A nanobody on a helical face of a YdhG-like protein: learning the interface one side chain at a time

The target is a YdhG-like domain-containing protein from Hydrogenoanaerobacterium saccharovorans, and the site of interest is built almost entirely from its helices. The chemical problem is one of mixed company. Greasy side chains (Leu45, Leu46, Leu130) and aromatic ones (Trp43, Tyr50) lie among acids (Asp42, Asp49, Asp124, Asp134) and basic or potentially basic residues (Lys127, His126, His131). A binder has to cover the greasy parts without leaving the charged parts badly matched. All structures and rankings here are computed; nothing has been measured in a laboratory.

Target sequence: MITNPKEELRAYSEIDGEKGESMANNKLVDEYINSKESPQRDWLLLFIDYMRTNYPQIEETISYQMPTYILEKGKNRNYIAFGTPNTHFTLHTMDFDYIQKFHEQYPSSGKGKGCVNVDYSDGDMHKELLHSIDEIIKRHFNRQ

The binder is a nanobody, a single antibody domain that usually grips through three loops, CDR1 to CDR3. Its residues are numbered sequentially along the chain shown.

Starting nanobody: EVQLVESGGGLVQAGGSLRLSCVASGIIFNKNVMAWYRQPPGNERDWVATIHRSVKLYADSVKGRFTVSRDNAKNTLYLQMNSLEPEDTATYYCWDFKQKIWGQGTLVTVSS

The predicted pose of the binder on its target:
């Protein structure tokens, strides 16, 4: 009873190397995406599909009603999460130093310590947010 | 060496159609996020469309008129532009997110 569902999920998440097995897609994240309309759903689809394609080893969940990608639990807790308020897309992380630099470069992204805001009309920022995802993940796993 | 080469631009009357192509070399095309941008004369480069796998997003100014697509076998990104208007006049660029490179651009001129 206890062995199959949790052990499958943990086995996928424990392989963080270059070619570990991927985590299963979270059905609650799929339901969350399908509950949204354009433009929220379009932005979610872009970023969630990016995570699933490029970081299949990272655990996908729903936390605080946001699709969330767990980088680490416990003392060095970190994550990437995507929010869809009515007027803007948000990216959340515990990498506060990265977020501070992002705000300095893009003052319109707000002043949140652990989040940046991007208007849904600003598709130029797709490349900056995708770059930020890669950098936050790289910074987290290459800390030395 | 990784390159993006745009083509298919030209002069067209308002209401007309064009299809732009962006041929990529030296990259794994089907895994990359790619985008179309345009730069109107004397203006900044504006985002037009983003594509990742089957996911497609468009600027409001082009929704319903432009369609982004790709042919992975040919490593080619397309932009089908219908119902062209004079304000669509611009140099059109493709962008590869992973490689962080632009093509050289292809000029589209829409006359009234």
């Amino acid at each position: 009873m206890i062995t199959n569902p949790k052990e499958e999920l943990r086995a996928y998440s424990e392989i963080d190397g270059e070619k570990g097995e991927s985590m299963a897609n979270n059905k609650l994240v799929d339901e969350y995406i399908n509950s949204k309309e354009s433009p929220q759903r379009d932005w979610l689809l872009l970023f969630i599909d990016y995570m699933r394609t490029n970081y299949p080893q990272i655990e996908e969940t729903i936390s605080y009603q946001m699709p969330t990608y767990i980088l680490e639990k416990g003392k060095n807790r970190n994550y990437i999460a995507f929010g869809t308020p009515n007027t803007h897309f948000t990216l959340h992380t515990m990498d506060f130093d990265y977020i501070q630099k992002f705000h300095e470069q893009y003052p319109s992204s707000g002043k949140g310590k652990g989040c940046v805001n991007v208007d849904y009309s600003d598709g130029d920022m797709h490349k900056e947010l995708l770059h930020s995802i890669d950098e936050i993940i790289k910074r987290h796993f290459n800390r030395q | 060496e990784v390159q993006l080469v745009e083509s298919g631009g030209g002069l067209v009357q308002a209401g007309g159609s064009l299809r732009l192509s962006c041929v990529a070399s030296g990259i794994i095309f089907n895994k990359n996020v790619m985008a179309w941008y345009r730069q109107p004369p004397g203006n900044e480069r504006d985002w037009v469309a983003t594509i990742h796998r089957s996911v497609k997003l468009y600027a409001d100014s082009v929704k319903g008129r432009f369609t982004v697509s790709r042919d992975n076998a040919k490593n080619t990104l397309y932009l089908q532009m219908n119902s062209l208007e004079p304000e669509d006049t611009a140099t059109y660029y493709c962008w590869d997110f992973k490689q962080k490179i632009w093509g050289q651009g292809t000029l589209v001129t829409v006359s009234s």

In the starting model, CDR2 lies over the target's Leu46 and Asp49 region, while CDR3 reaches Lys127, Leu130 and His131. Binder Val33 in CDR1 sits between them, touching Tyr50 and Leu130. In each trial the mutated design is compared with the template, meaning the best design so far, and it replaces the template only if it ranks better.

1. The first mutation is H52R, in CDR2. It ranks far worse, so the template is unchanged. In the template, binder His52 hydrogen-bonds to target Asp49 and packs against Asp49, Tyr50 and Thr53. Arg52 forms a salt bridge with Asp49 and a hydrogen bond to Thr53, but gives up Tyr50. Perhaps a long, charged side chain is a poor replacement for a flat ring beside Tyr50, even with an acid in reach.

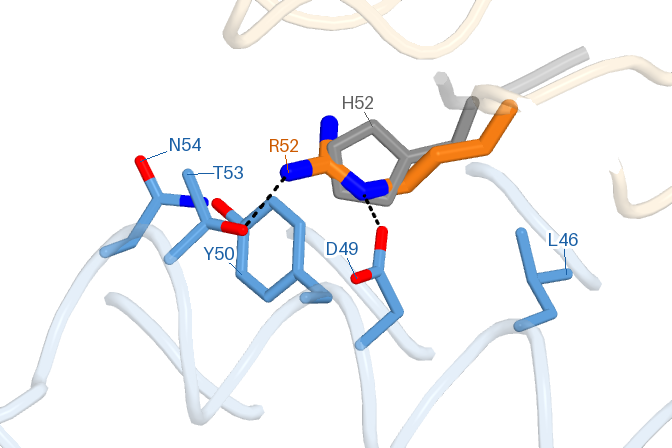
Mutation H52R, with the old side chain in gray, the new one in orange and target residues, including Asp49, Tyr50 and Thr53, in blue. Dashes in these pictures mark polar contacts in a single prediction; the text counts only contacts that most of the models share.

2. T50G removes the side chain of another CDR2 residue. The variant ranks far worse, and the template stays. Binder Thr50 packs against target Leu46 and hydrogen-bonds to His126. Glycine has no side chain to do either, and the model no longer settles on a binding arrangement it can trust. The likely cause is the loss of those contacts, possibly along with a more flexible loop.

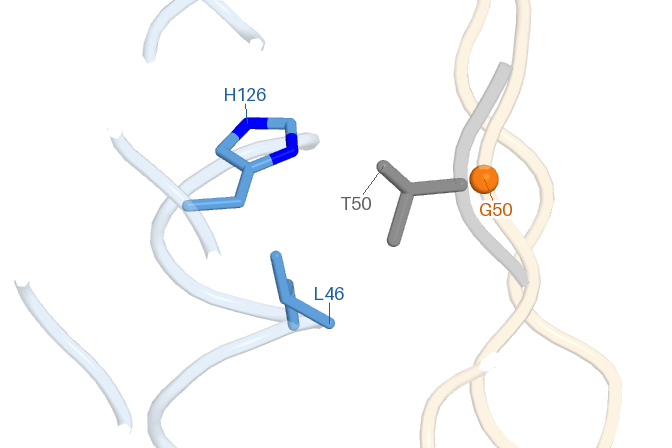
Mutation T50G, laid onto the earlier design's pose, near target residues Leu46 and His126.

3. Next comes F97W in CDR3, one aromatic residue for a larger one. It ranks about level with the template, which is therefore kept. Phe97 packs against target Lys127 and Leu130. Trp97 keeps both, adds His131, and hydrogen-bonds to Tyr50. These extra contacts bring no predicted gain, and the contact list does not say why.

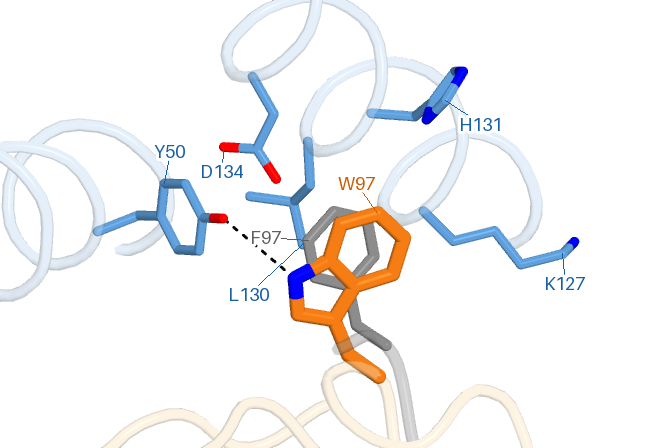
Mutation F97W, with target residues Tyr50, Lys127, Leu130, His131 and Asp134.

4. R53H changes a charged CDR2 residue. The ranking hardly moves, and the template carries on. Arg53 makes a salt bridge with target Asp49. His53 hydrogen-bonds to the same acid and packs on it and on Thr53. One polar link to Asp49 appears to stand in for the other.

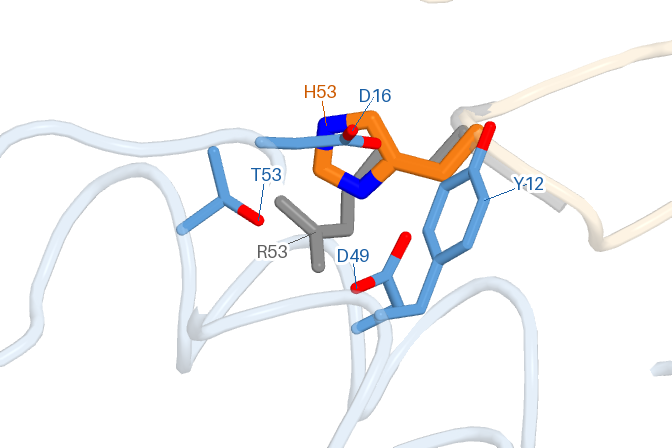
Mutation R53H, with the old binder laid onto the new pose, near target residues Tyr12, Asp16, Asp49 and Thr53.

5. At the same position, R53K keeps the positive charge on a different side chain. Again the result is about even with the template, which remains in place. Lys53 hydrogen-bonds to target Thr53 in place of the salt bridge with Asp49. Neighboring binder His52 also loses its hydrogen bond to Asp49 and its packing on Tyr50 and Thr53. So many losses might be expected to cost something; the contacts do not explain why the ranking holds.

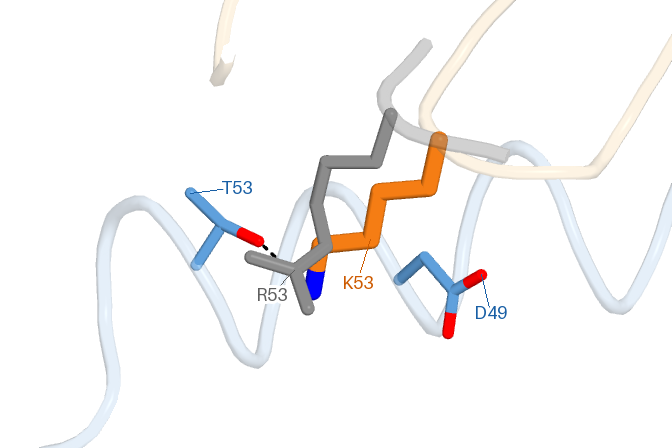
Mutation R53K, with target residues Asp49 and Thr53.

6. T50K returns to binder position 50, this time with a long, charged side chain. It ranks far worse, leaving the template as it was. Thr50 is small, touching target Leu46 and hydrogen-bonding to His126. With Lys50, no reliable placement of the binder emerges. A bulky positive charge probably fits badly beside greasy Leu46, with Lys127 also nearby.

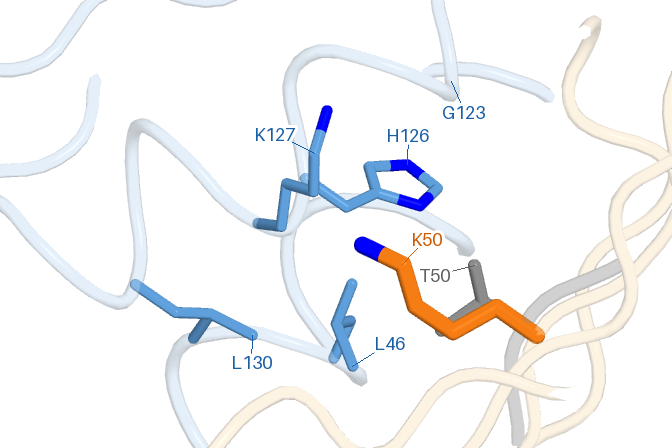
Mutation T50K, laid onto the earlier design's pose, near target residues Leu46, Gly123, His126, Lys127 and Leu130.

7. V33I, in CDR1, adds a single carbon to a greasy side chain. Small as it is, the change ranks far worse, and the template is retained. Val33 packs against target Tyr50 and Leu130; Ile33 touches Leu46 and Tyr50 but not Leu130. Elsewhere, binder Tyr37 loses both its hydrogen bond to Asp124 and its packing there, though the backbone of binder Trp47 gains a hydrogen bond to that acid. The extra bulk may be more than this spot can absorb.

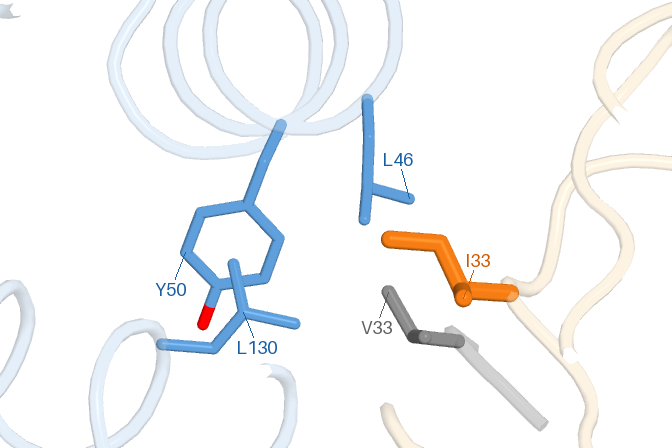
Mutation V33I, with target residues Leu46, Tyr50 and Leu130.

8. L57V trims a greasy residue in CDR2. The trimmed version ranks worse, so the template is not replaced. Leu57 packs against target Asp42, Trp43, Leu46 and His126. Val57 holds on to three of these but loses Trp43, while binder Val55 picks up a contact with Asp49. The shorter side chain probably covers less of the greasy surface.

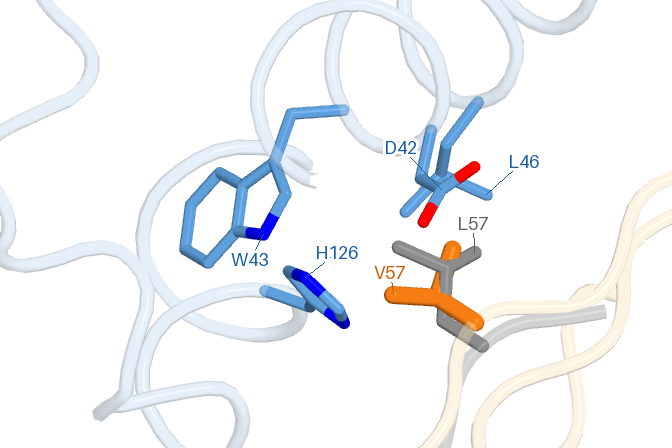
Mutation L57V, with target residues Asp42, Trp43, Leu46 and His126.

9. F97R puts a positive charge where CDR3 has an aromatic ring. It ranks far worse; the template stands. Rather than packing on target Lys127 and Leu130, Arg97 forms a salt bridge with Glu72 and hydrogen-bonds to the backbone of His140, and the whole binder shifts. In CDR2, Thr50 loses Leu46, and Leu57 loses Trp43 and His126. A plausible reading is that arginine is repelled by Lys127 and finds a better partner elsewhere.

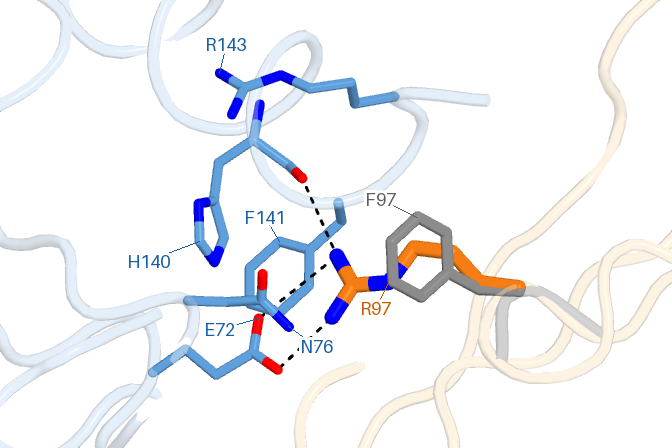
Mutation F97R, with the old binder laid onto the new pose, near target residues Glu72, Asn76, His140, Phe141 and Arg143.

10. W95Y exchanges one CDR3 aromatic for a smaller one. This ranks worse, and the template is kept. Both Trp95 and Tyr95 pack against target Lys127, so the listed contacts look identical. Tyrosine's smaller ring may simply cover the lysine less fully.

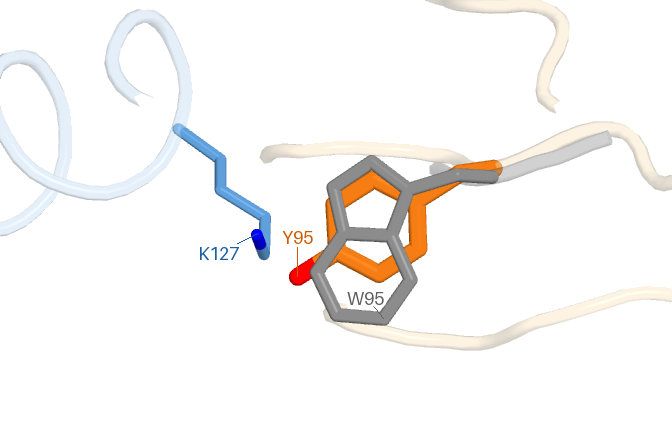
Mutation W95Y, with target residue Lys127.

11. H52K tries the other common positively charged residue at position 52. It ranks far worse, with no change to the template. The hydrogen bond from His52 to target Asp49, and its packing on Asp49, Tyr50 and Thr53, are replaced by nothing dependable, because the model cannot place this variant with confidence. As with arginine here, the nearby acid does not seem to make up for losing the ring.

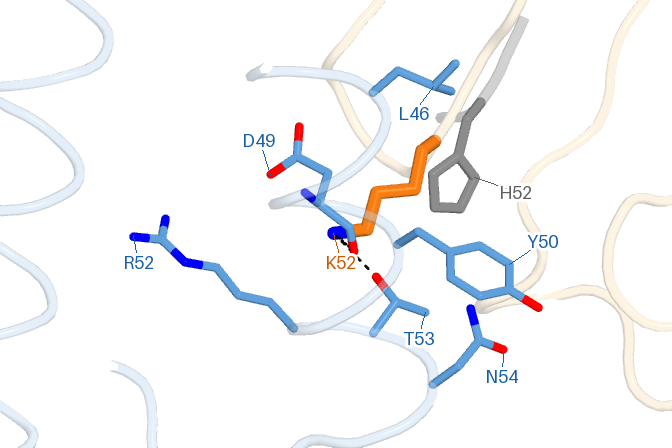
Mutation H52K, with target residues Leu46, Asp49, Tyr50, Arg52, Thr53 and Asn54.

12. V55N swaps a greasy CDR2 residue for a polar one of similar size. The mutation ranks worse, so the template continues unchanged. Val55 packs against target Leu45 and Leu46. Asn55 keeps Leu45, loses Leu46, and hydrogen-bonds to the backbone of Asp42. Binder His52 also loses its hydrogen bond to Asp49 and its packing on Thr53. A polar group is probably a poor match for a surface made of two leucines.

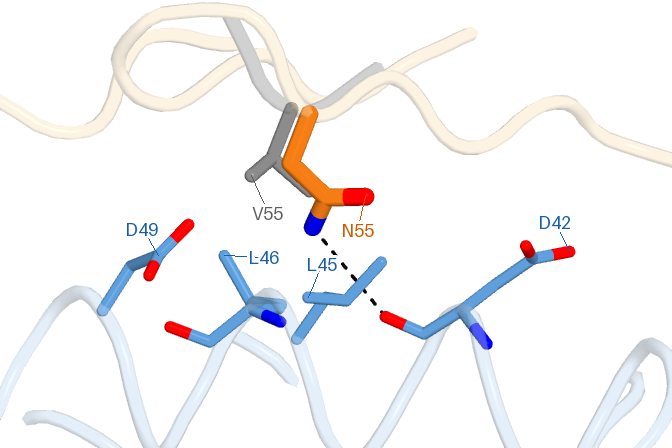
Mutation V55N, with target residues Asp42, Leu45, Leu46 and Asp49.

13. H52F replaces the CDR2 histidine with a purely greasy ring. It ranks better and becomes the new template. Phe52 gives up the hydrogen bond to target Asp49 but still packs on Asp49, Tyr50 and Thr53, and now reaches Leu46 as well. Binder Val33 also gains Leu46, and Thr50 packs on His126. The larger greasy contact seems to be worth more than the lost hydrogen bond.

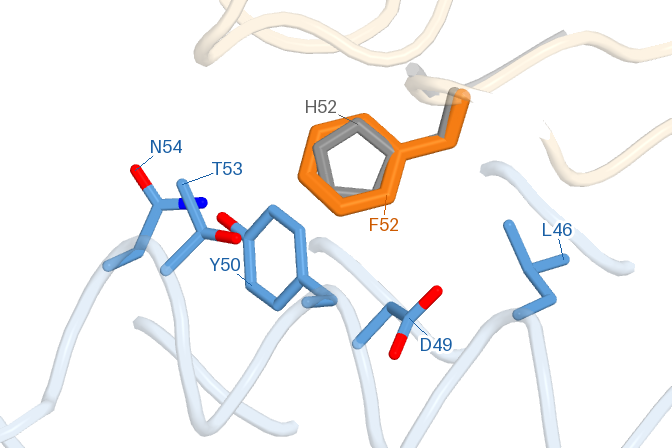
Mutation H52F, with target residues Leu46, Asp49, Tyr50, Thr53 and Asn54.

14. F97Y, made on the template that now carries Phe52, adds one hydroxyl to the CDR3 ring. The result ranks better, and this design takes over as the template. In the previous one, Phe97 packs against target His126, Lys127 and Leu130. Tyr97 keeps Lys127 and Leu130, adds Tyr50 and His131, and hydrogen-bonds to Asp134 and to the backbone of Leu130 and His131. Some neighbors lose contacts, among them binder Lys100, which leaves His131. The likely benefit is that tyrosine stays aromatic while also offering a polar group to polar surroundings.

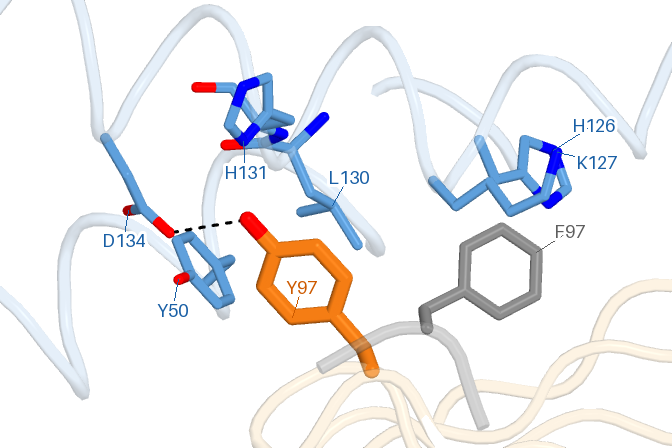
Mutation F97Y, with target residues Tyr50, His126, Lys127, Leu130, His131 and Asp134.

15. L57A cuts the CDR2 leucine back to a single methyl group. It ranks far worse, and the template holds. Where Leu57 packs on target Asp42, Trp43, Leu46 and His126, Ala57 keeps only a marginal touch on His126. The small side chain presumably leaves greasy surface uncovered, a larger version of what valine does here.

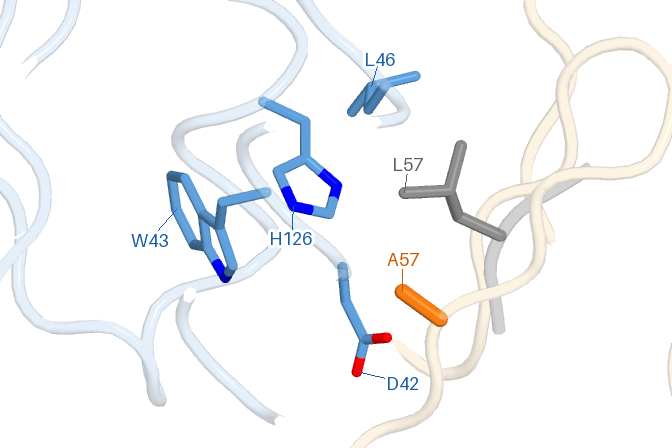
Mutation L57A, with target residues Asp42, Trp43, Leu46 and His126.

16. F52W enlarges the aromatic ring at position 52. It ranks worse, so Phe52 stays in the template. Trp52 packs on the same four target residues, Leu46, Asp49, Tyr50 and Thr53, and even adds a hydrogen bond to Asp49. Around it, though, the backbone of binder Lys31 loses its hydrogen bond to Asn54, Thr50 loses Leu46, and Arg53 loses Thr53. The bigger ring may be crowding its neighbors.

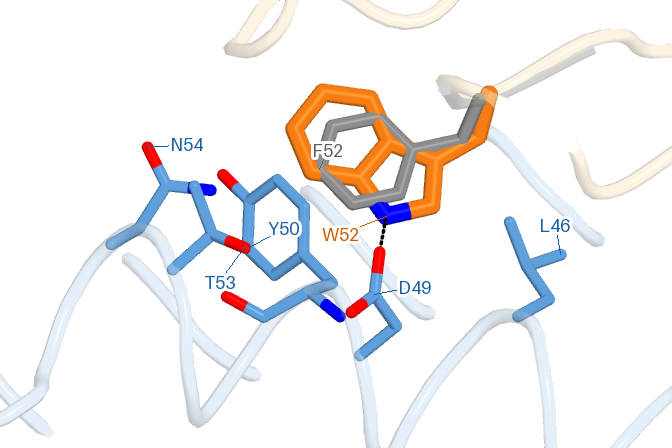
Mutation F52W, with target residues Leu46, Asp49, Tyr50, Thr53 and Asn54.

17. F52E places a negative charge at the same position. It ranks far worse, and the template is left intact. The packing of Phe52 on target Leu46, Asp49, Tyr50 and Thr53 has no credible substitute, since the model finds no pose it can stand behind. Glutamate would probably be repelled by Asp49, and it has no ring to offer Tyr50.

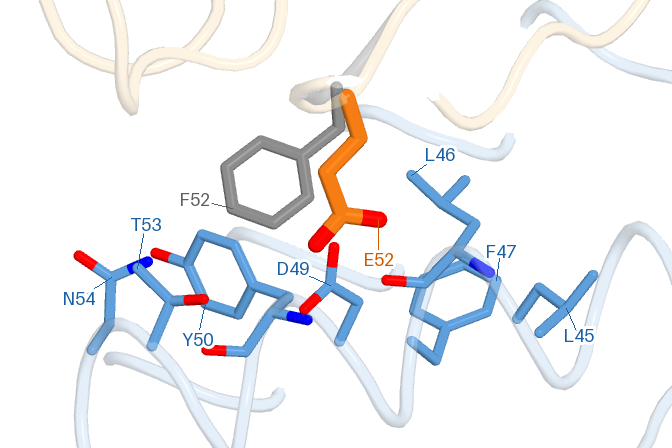
Mutation F52E, laid onto the earlier design's pose, near target residues Leu45, Leu46, Phe47, Asp49, Tyr50, Thr53 and Asn54.

The overall best is therefore the starting nanobody with H52F and F97Y together. It ranks far better than the start, and its interface is predicted with confidence.

Final design: EVQLVESGGGLVQAGGSLRLSCVASGIIFNKNVMAWYRQPPGNERDWVATIFRSVKLYADSVKGRFTVSRDNAKNTLYLQMNSLEPEDTATYYCWDYKQKIWGQGTLVTVSS

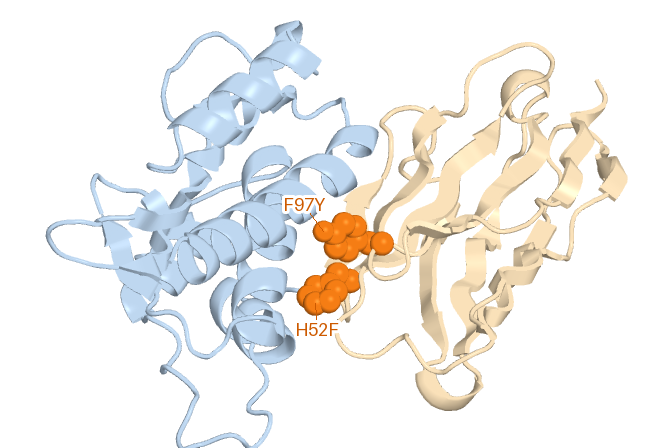
The whole final complex, with the target in pale blue, the binder in pale orange and the side chains that differ from the start, Phe52 and Tyr97, as orange spheres.

What does this target want from a binder? The predictions favor a mostly greasy and aromatic CDR2, fitted closely to the helix that carries Leu46, Asp49 and Tyr50. Position 52 calls for a neutral ring: phenylalanine ranks above both histidine and tryptophan, while arginine, lysine and glutamate all do badly, so neither sign of charge is welcome. Position 57 needs the full length of leucine, with valine worse and alanine much worse. Position 55 prefers valine to asparagine over the two leucines. Position 50 suits threonine, with glycine and lysine both failing, and position 33 favors valine over the slightly larger isoleucine.

In CDR3, position 97 wants an aromatic residue and not arginine. Tyrosine improves on phenylalanine, but that was tried only with Phe52 already present, whereas tryptophan merely matched phenylalanine with His52 in place. Tryptophan and tyrosine were thus never compared directly. At position 95, tryptophan over Lys127 is favored above tyrosine. Position 53 is forgiving: arginine, histidine and lysine rank about alike, at least alongside His52.

The broader lesson is to avoid judging a mutation by its new polar contacts alone. Several variants here gain a hydrogen bond or salt bridge and still rank worse, while Tyr97 gains hydrogen bonds and keeps its aromatic packing. On this site, the predictions favor shape and greasy coverage first, with polar groups added where they do not disturb that fit.